# Fitting a nanobody to a helical site on a DUF3572 protein

An arginine stands out among the mostly nonpolar side chains of one helical patch on the target, a DUF3572 domain-containing protein from Kiloniellaceae. Arginine is a versatile partner: it carries a positive charge, donates hydrogen bonds and has a flat end against which other groups can lie.

Target sequence: MISEKEQAEQLAASALSWIAQDPDRLGRFLAICGVGPAEIRERVGDPAFMGGILDFLLAHEPDLIEFAEWAGVEPSFPMQIRPALPGGEDYHYS

Starting nanobody: QVQLVESGGGLVQPGGSLRLSCAASGFPRKPIVMAWFRQAPGKEREGVSWLYTYDGETTYVDSVKDRFTISRHNANNTVYLQMNMLKPEDTAIYYCAASTSILATREPSDYDYWGQGTQVTVSS

Co-folded model of the target and the binder:
């Protein structure tokens, strides 16, 4: 269903909105992605960038748990939906 | 309760200046973007200026670039619009707007929170 990809994109956008509310968290995200803050507005339509937002959450469990509480989703949901965005097939690489 | 309250409008001569203020309160989540829109008589509401809270970036439509400056007070949700070199075509009701979504564009439909507006009239 197109709803899985759409759900993943909506979740990633929600996550970035949450990340952007904390200057330290946003700074870490941007440093990892190698982009500046102005590039966010250009990149939010790009599914690969959105996958990178979910990867940021999945790499740091305390952030993931806090975001899940903030968003009202199960903490397992970002991992479950990650494959719907580019680069999410990497479970066979790890 | 989310509230946006504009002030500072009025009547001014061409070439004059006004400073609009927008006091924002009651947001459970901080806005991602704060913006000014305006609506002239008989026209559609149009964007004027945007301030992105996460990086402080400001943008403007071409017709007001170099004449208007959007800014905010440090540590709170008060946003200003300094309007210099005012022209009769700047006459409009000016609205403060805000969105908590990173996906908000310049389109009015992307903004969930609006003030009631303040009238700016540029006339001799």
């Amino acid at each position: 269903m197109i709803s899985e990809k759409e759900q993943a994109e909506q979740l990633a956008a929600s996550a970035l909105s949450w990340i952007a509310q904390d200057p330290d968290r946003l700074g870490r995200f941007l440093a990892i992605c190698g982009v500046g803050p102005a590039e966010i507005r250009e990149r939010v339509g790009d599914p690969a960038f959105m996958g990178g937002i979910l990867d940021f959450l999945l790499a740091h469990e305390p952030d993931l748990i806090e975001f899940a509480e903030w968003a009202g989703v199960e903490p397992s949901f970002p991992m479950q939906i990650r494959p719907a965005l580019p680069g999410g097939e990497d479970y066979h690489y790890s | 309760q989310v509230q946006l309250v504009e002030s500072g409008g009025g009547l001014v001569q061409p070439g004059g200046s006004l400073r609009l203020s927008c006091a924002a309160s009651g947001f459970p989540r901080k806005p991602i973007v704060m913006a000014w829109f305006r609506q002239a008589p008989g026209k559609e509401r149009e964007g004027v200026s945007w301030l992105y809270t996460y990086d402080g970036e400001t943008t403007y439509v071409d017709s007001v670039k170099d004449r208007f400056t959007i800014s905010r007070h440090n540590a709170n949700n008060t946003v200003y619009l300094q309007m210099n070199m005012l022209k009769p075509e700047d006459t409009a009701i000016y609205y403060c707007a805000a969105s908590t979504s990173i996906l908000a564009t310049r389109e009015p439909s992307d903004y969930d929170y609006w003030g009631q507006g303040t009238q700016v009239t540029v006339s001799s």

All structures and binding effects described here are computed, and however plausible, none has been measured. Numbering runs sequentially along each chain, without an antibody scheme. Every substitution is made in the binder, and each variant is compared with the parent sequence, the best design up to that point.

## The CDR1 and CDR2 loops

Variant 1. The starting nanobody has no reliable placement on the target, so its contacts are unknown. What happens with phenylalanine in place of both Tyr54 and Asp55 in CDR2?

Prediction: Computed binding goes down, and the parent sequence stays. The variant also lacks a reliable placement, leaving no contacts to explain the result.

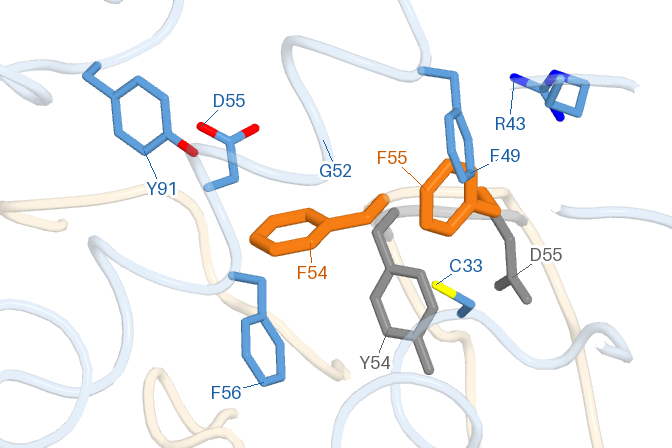
Phenylalanine replaces binder Tyr54 and Asp55 near target Arg43, Phe49 and Phe56, with the old binder laid onto the new pose (old side chains gray, new ones orange, target residues blue). In every panel, a dashed line is a polar contact in that particular model; the description keeps to bonds found in a majority of the models.

Variant 2. Still with no known contacts to go on, what is the effect of serine in place of Lys30 in CDR1 and tryptophan in place of Tyr52 in CDR2?

Prediction: This is a better predicted binder and becomes the parent sequence. A defined pose appears, with Trp52 against target Arg41 and Ser30 grazing target Gln21. The broad indole ring may suit the arginine's flat surface, but neither substitution can be credited alone.

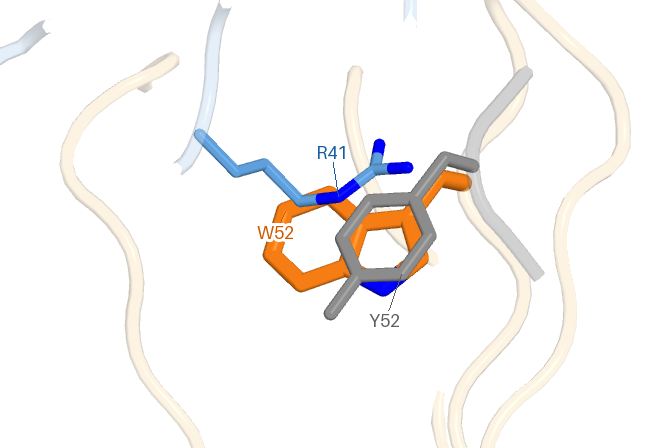
Tryptophan replaces binder Tyr52 beside target Arg41.

Variant 3. Binder Tyr54 rests against target Ala20, Leu26, Pro37 and Ile40 and hydrogen-bonds to target Arg41. How does serine in its place fare?

Prediction: It is predicted to weaken binding greatly and is discarded. The binder can no longer be placed with confidence. Serine keeps a hydroxyl but is probably too short to cover the nonpolar patch or reach the arginine.

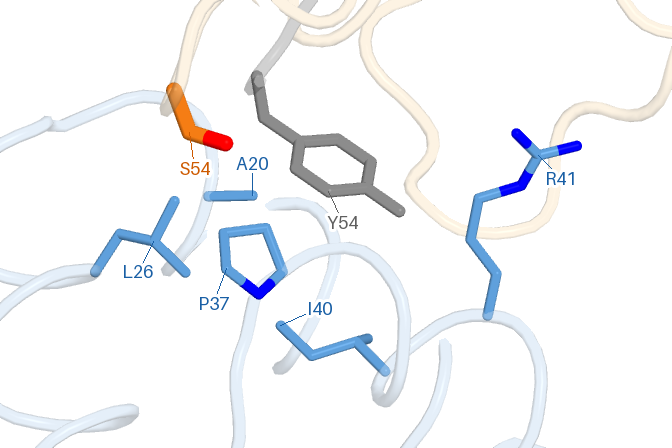
Serine replaces binder Tyr54 among target Ala20, Leu26, Pro37, Ile40 and Arg41.

Variant 4. In CDR3, Ile102 nestles among target Ala13, Leu16, Ser17, Ile40 and Val44, with a backbone hydrogen bond to Ser17. What follows from leucine in its place, together with phenylalanine in place of Tyr54, whose contacts are as above?

Prediction: The variant is a far poorer predicted binder and is dropped. No dependable pose remains. Losing the tyrosine hydroxyl and shifting the aliphatic branch could each contribute, and this pairing cannot separate them.

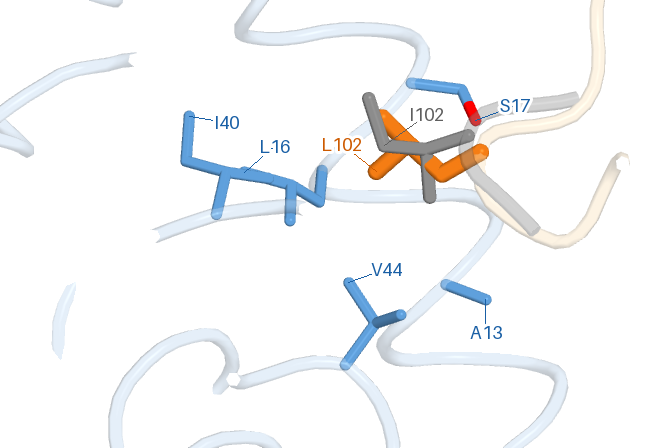
Leucine replaces binder Ile102, laid onto the earlier pose among target Ala13, Leu16, Ser17, Ile40 and Val44.

Variant 5. Arg29 in CDR1 lies against target Gln21 and Trp70. What does asparagine in its place do?

Prediction: The modelled interface improves, and Asn29 is carried forward. It keeps the Gln21 contact but not, for now, the one with Trp70. Binder Ile32 gains packing against target Ala20 and Gln21, as does Tyr54 against target Arg41. Asparagine may help by letting other parts of the binder settle closer.

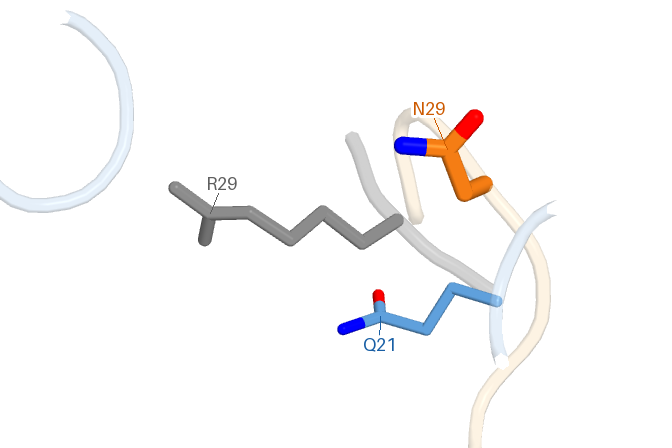
Asparagine replaces binder Arg29 beside target Gln21, with the old binder laid onto the new pose.

## Around target Arg41

Variant 6. Binder Trp52 leans on target Arg41. What is expected with glycine in its place?

Prediction: Computed binding goes down sharply, so tryptophan stays. The pose becomes uncertain, probably because glycine removes the surface that meets the arginine and also loosens the backbone.

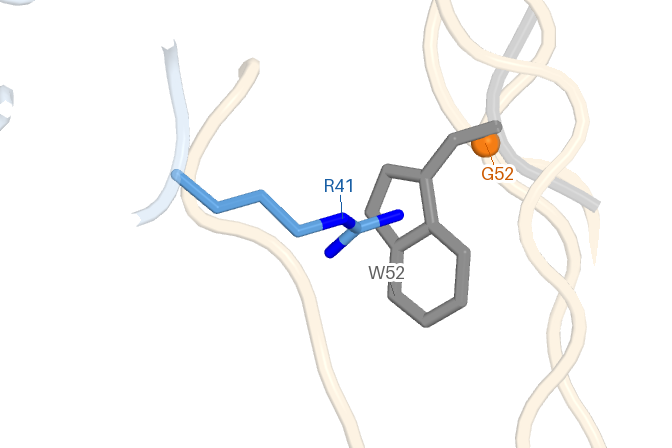
Glycine replaces binder Trp52 next to target Arg41.

Variant 7. Binder Trp52 touches target Arg41, while Tyr54 packs against target Ile40 and Arg41 and hydrogen-bonds to the latter. Thr105 in CDR3 has no consistent contact. What comes of phenylalanine in place of both aromatics and lysine in place of Thr105?

Prediction: The modelled interface deteriorates, and none of the substitutions is kept. Phe52 still meets Arg41, Phe54 covers target Leu26, Pro37, Ile40 and Arg41, and Lys105 finds no steady partner. The hydrogen bond is gone, as is the packing of binder Ile32 and Thr100 on target Gln21 and of binder Asp55 on target Ala38. The missing hydroxyl is a plausible cause, though it is not isolated.

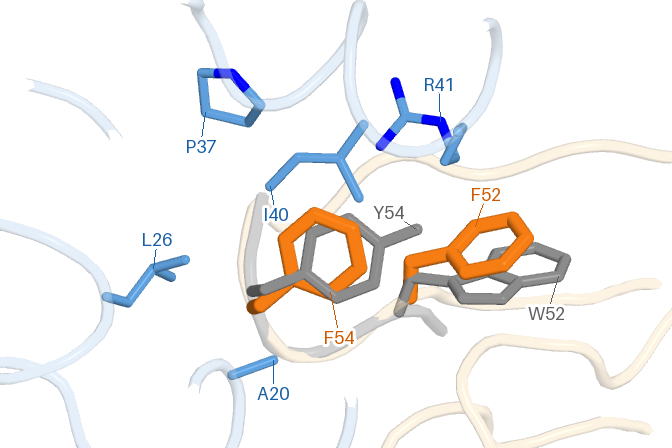
Phenylalanines replace binder Trp52 and Tyr54 near target Ala20, Leu26, Pro37, Ile40 and Arg41.

Variant 8. Binder Asp55 sits against target Pro37 and Ala38 and forms a salt bridge with target Arg41. How does leucine in its place compare?

Prediction: The substitution is predicted to be strongly deleterious and is set aside. No trustworthy pose is found. Leucine branches like aspartate but has no charge, which suggests that nonpolar packing cannot stand in for the salt bridge.

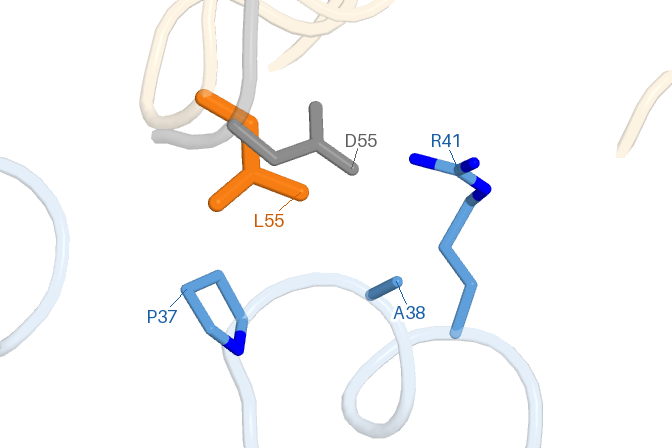
Leucine replaces binder Asp55 beside target Pro37, Ala38 and Arg41.

Variant 9. Ser101 in CDR3 only brushes target Ser17. What happens with lysine in its place and tryptophan in place of Asp55, the salt-bridge partner of target Arg41?

Prediction: This is a much poorer predicted binder, and the parent sequence stands. Its position on the target is unresolved. Loss of the salt bridge could be enough to explain this, although added bulk at either position may contribute.

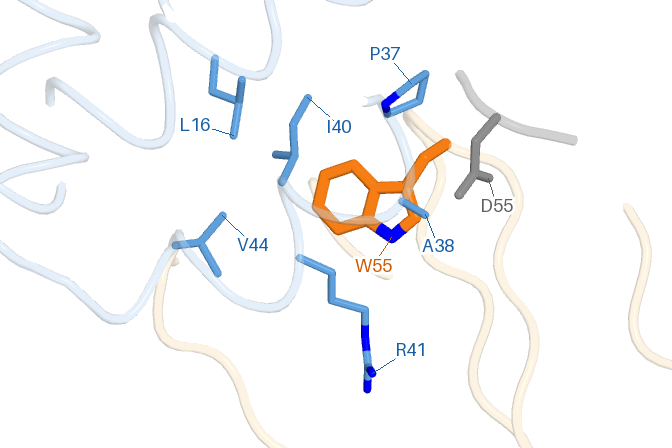
Tryptophan replaces binder Asp55, with target residues including Pro37, Ala38 and Arg41.

## Along the helix bearing target Ala13 and Gln21

Variant 10. Binder Asn29 rests on target Gln21. What is the effect of threonine in its place?

Prediction: It is predicted to weaken binding, so asparagine remains. Thr29 keeps the contact and even adds a hydrogen bond to Gln21. However, binder Ile32 and Thr100 lose their packing on that glutamine, and Asp55 leaves target Ala38. Threonine branches close to the backbone and may shift the loop at a cost greater than the new bond repays.

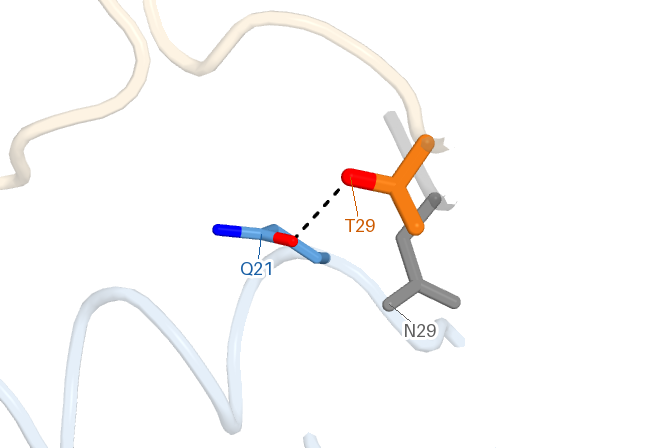
Threonine replaces binder Asn29 next to target Gln21.

Variant 11. Leu103 in CDR3 contacts target Ala13 and Val44. How does tyrosine in its place fare?

Prediction: Computed binding goes down, and leucine is retained. Tyr103 still touches Ala13 but trades Val44 for target Met50. The longer, rigid side chain probably fits less snugly against the small alanine and valine.

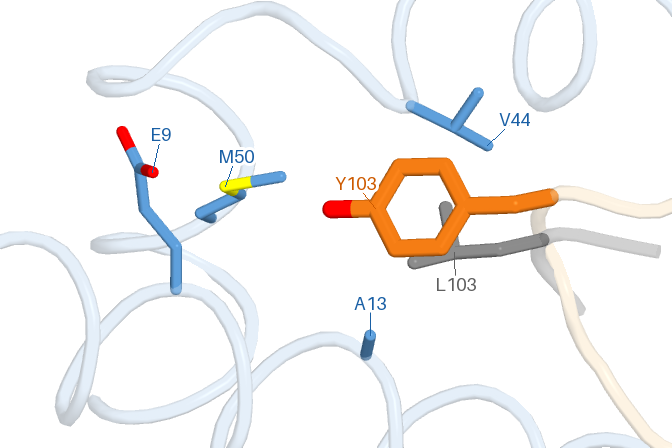
Tyrosine replaces binder Leu103 among target Glu9, Ala13, Val44 and Met50.

## Polar side chains across the loops

Variant 12. Glu57 in CDR2 lies against target Arg41 and forms a salt bridge with it. What does histidine in place of Glu57 do?

Prediction: The substitution is predicted to be beneficial and joins the parent sequence. His57 packs against Arg41 without a salt bridge, and binder Tyr54 stops packing on that arginine while keeping its hydrogen bond. These contacts do not explain the gain. Perhaps a ring suits this spot because Asp55 already supplies a countercharge.

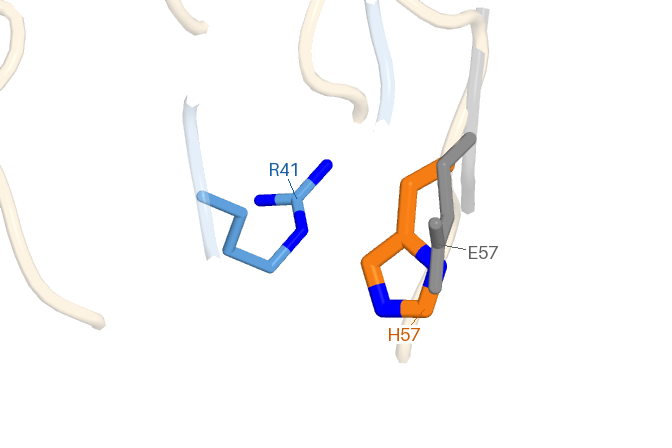
Histidine replaces binder Glu57 beside target Arg41.

Variant 13. Binder Ser30 shares a backbone-to-backbone hydrogen bond with target Gln21, whereas Gly56 and Thr105 have no lasting contacts. What results from lysine in place of Ser30, aspartate in place of Gly56 and lysine in place of Thr105?

Prediction: Computed binding goes up, and all three are carried forward. Lys30, the starting residue restored, only skims Gln21. Asp56 has no steady partner, and Lys105 lightly touches target Arg41 and Val44. Binder Tyr54 gains packing on target Leu26 and Pro37, while Ile32 leaves target Ala20 and Gln21 and Asp55 leaves target Ala38. Better seating of the tyrosine may outweigh those losses, but no single substitution can claim the gain.

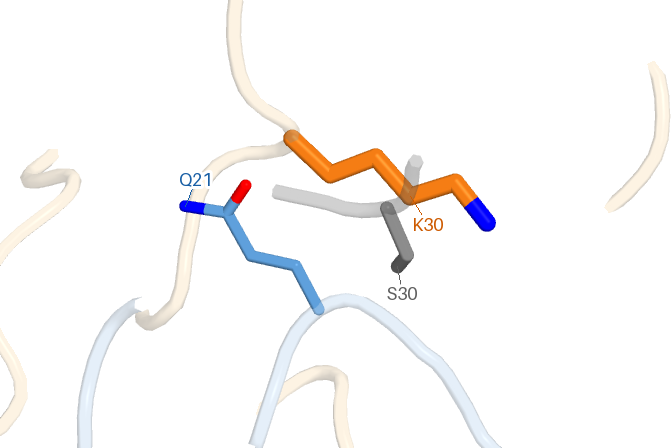
Lysine replaces binder Ser30 near target Gln21.

## The nonpolar patch and its neighbouring arginine

Variant 14. Binder Ile102 still sits among target Ala13, Leu16, Ser17, Ile40 and Val44, with its backbone bond to Ser17. What happens with leucine in its place as the only substitution?

Prediction: The modelled interface deteriorates severely, so isoleucine stays. The binder loses its defined pose. Since the two residues are isomers, shape is the likely issue, and this substitution alone could account for variant 4.

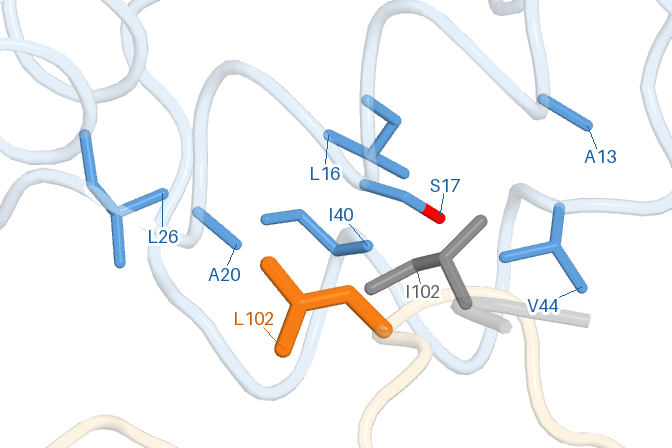
Leucine replaces binder Ile102 amid target residues including Ala13, Leu16, Ser17, Ile40 and Val44.

Variant 15. Binder Asp55 now touches target Pro37 and keeps its salt bridge to target Arg41. How does glutamate in its place compare?

Prediction: It is predicted to weaken binding greatly and is not adopted. Glu55 still touches Pro37, but the salt bridge disappears, along with the hydrogen bond from binder Tyr54 to Arg41. Binder His57 gains a hydrogen bond to the arginine instead. With the charge unchanged, the extra methylene probably puts the carboxylate out of position.

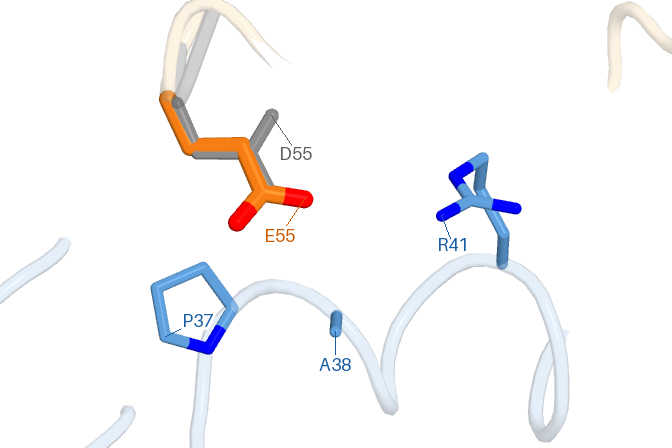
Glutamate replaces binder Asp55 beside target Pro37, Ala38 and Arg41.

Variant 16. Binder Lys30 grazes target Gln21, and Ile102 occupies the patch around target Leu16 and Ile40. What follows from histidine in place of Lys30 and tyrosine in place of Ile102?

Prediction: Computed binding goes down steeply, and both are discarded. No reliable pose emerges. Tyrosine may be too bulky for a site sensitive even to leucine, though an effect of His30 cannot be excluded.

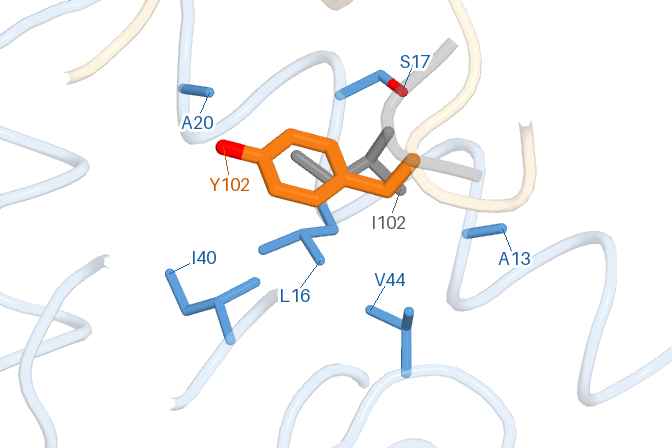
Tyrosine replaces binder Ile102 among target Ala13, Leu16, Ser17, Ala20, Ile40 and Val44.

Variant 17. What is expected with isoleucine in place of binder Asp55, which meets target Pro37 and pairs with target Arg41?

Prediction: The substitution is predicted to be highly deleterious, and aspartate is kept. The binder's placement becomes doubtful. As with leucine here, the likely reason is that a hydrocarbon cannot pair with the arginine's charge.

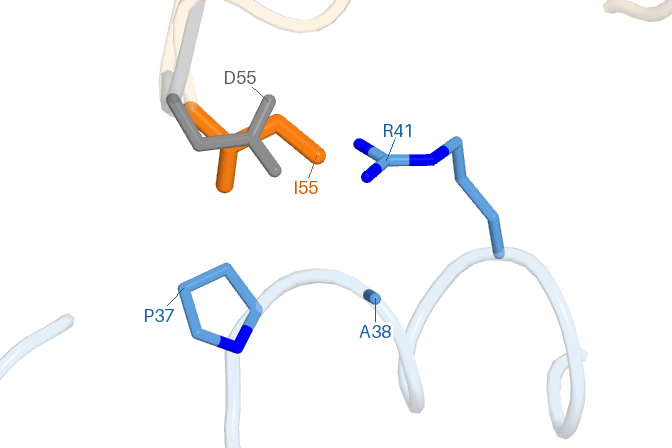
Isoleucine replaces binder Asp55, laid onto the earlier pose beside target Pro37, Ala38 and Arg41.

Variant 18. Binder Tyr54 covers target Leu26, Pro37 and Ile40 and hydrogen-bonds to target Arg41, while Asp55 touches Pro37 and makes the salt bridge. What does leucine in place of both do?

Prediction: The variant is a far poorer predicted binder, leaving the parent sequence unchanged. It has no convincing pose. Neither leucine can offer the arginine a polar partner, which probably explains the loss, although their separate shares are unknown.

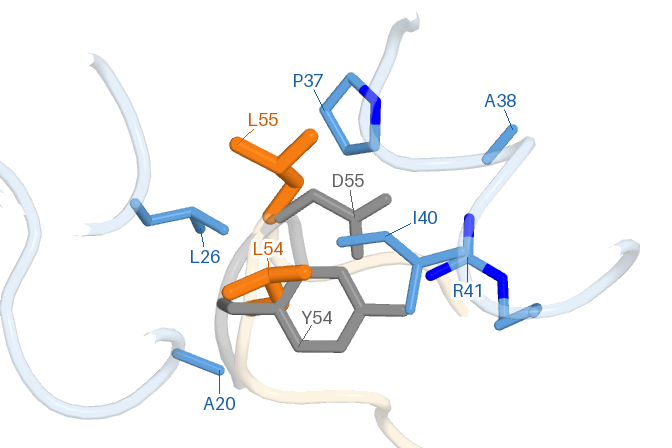
Leucines replace binder Tyr54 and Asp55, laid onto the earlier pose near target residues including Leu26, Pro37, Ile40 and Arg41.

## The whole interface

The best design overall is variant 13, a far better predicted binder than the starting nanobody, with an interface modelled at moderate confidence. It differs from the start by Asn29, Trp52, Asp56, His57 and Lys105.

Final sequence: QVQLVESGGGLVQPGGSLRLSCAASGFPNKPIVMAWFRQAPGKEREGVSWLWTYDDHTTYVDSVKDRFTISRHNANNTVYLQMNMLKPEDTAIYYCAASTSILAKREPSDYDYWGQGTQVTVSS

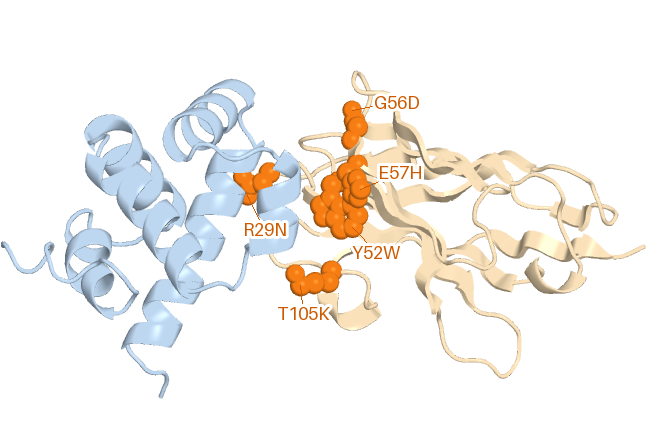
The final complex shows the target in pale blue and the binder in pale orange, with side chains that differ from the start as orange spheres.

The predictions favor a CDR2 that surrounds target Arg41. Binder Trp52 and His57 lay rings against it, Asp55 supplies a short acidic side chain for the salt bridge, and Tyr54 hydrogen-bonds to it while covering target Leu26, Pro37 and Ile40.

In CDR3, they favor aliphatic side chains of a particular shape: Ile102 among target Ala13, Leu16, Ser17, Ile40 and Val44, and Leu103 against Ala13 and Val44. In CDR1, they favor the small amide of Asn29, which in the final model touches target Gln21 and Trp70 and hydrogen-bonds to the latter.

They argue against removing the ring at binder position 52 or 54, making position 55 longer or nonpolar, reshaping Ile102, and placing tyrosine at 103 or threonine at 29. At positions 55 and 102, even the closest chemical relative brings a large predicted loss of binding, so geometry appears to matter as much as chemical class.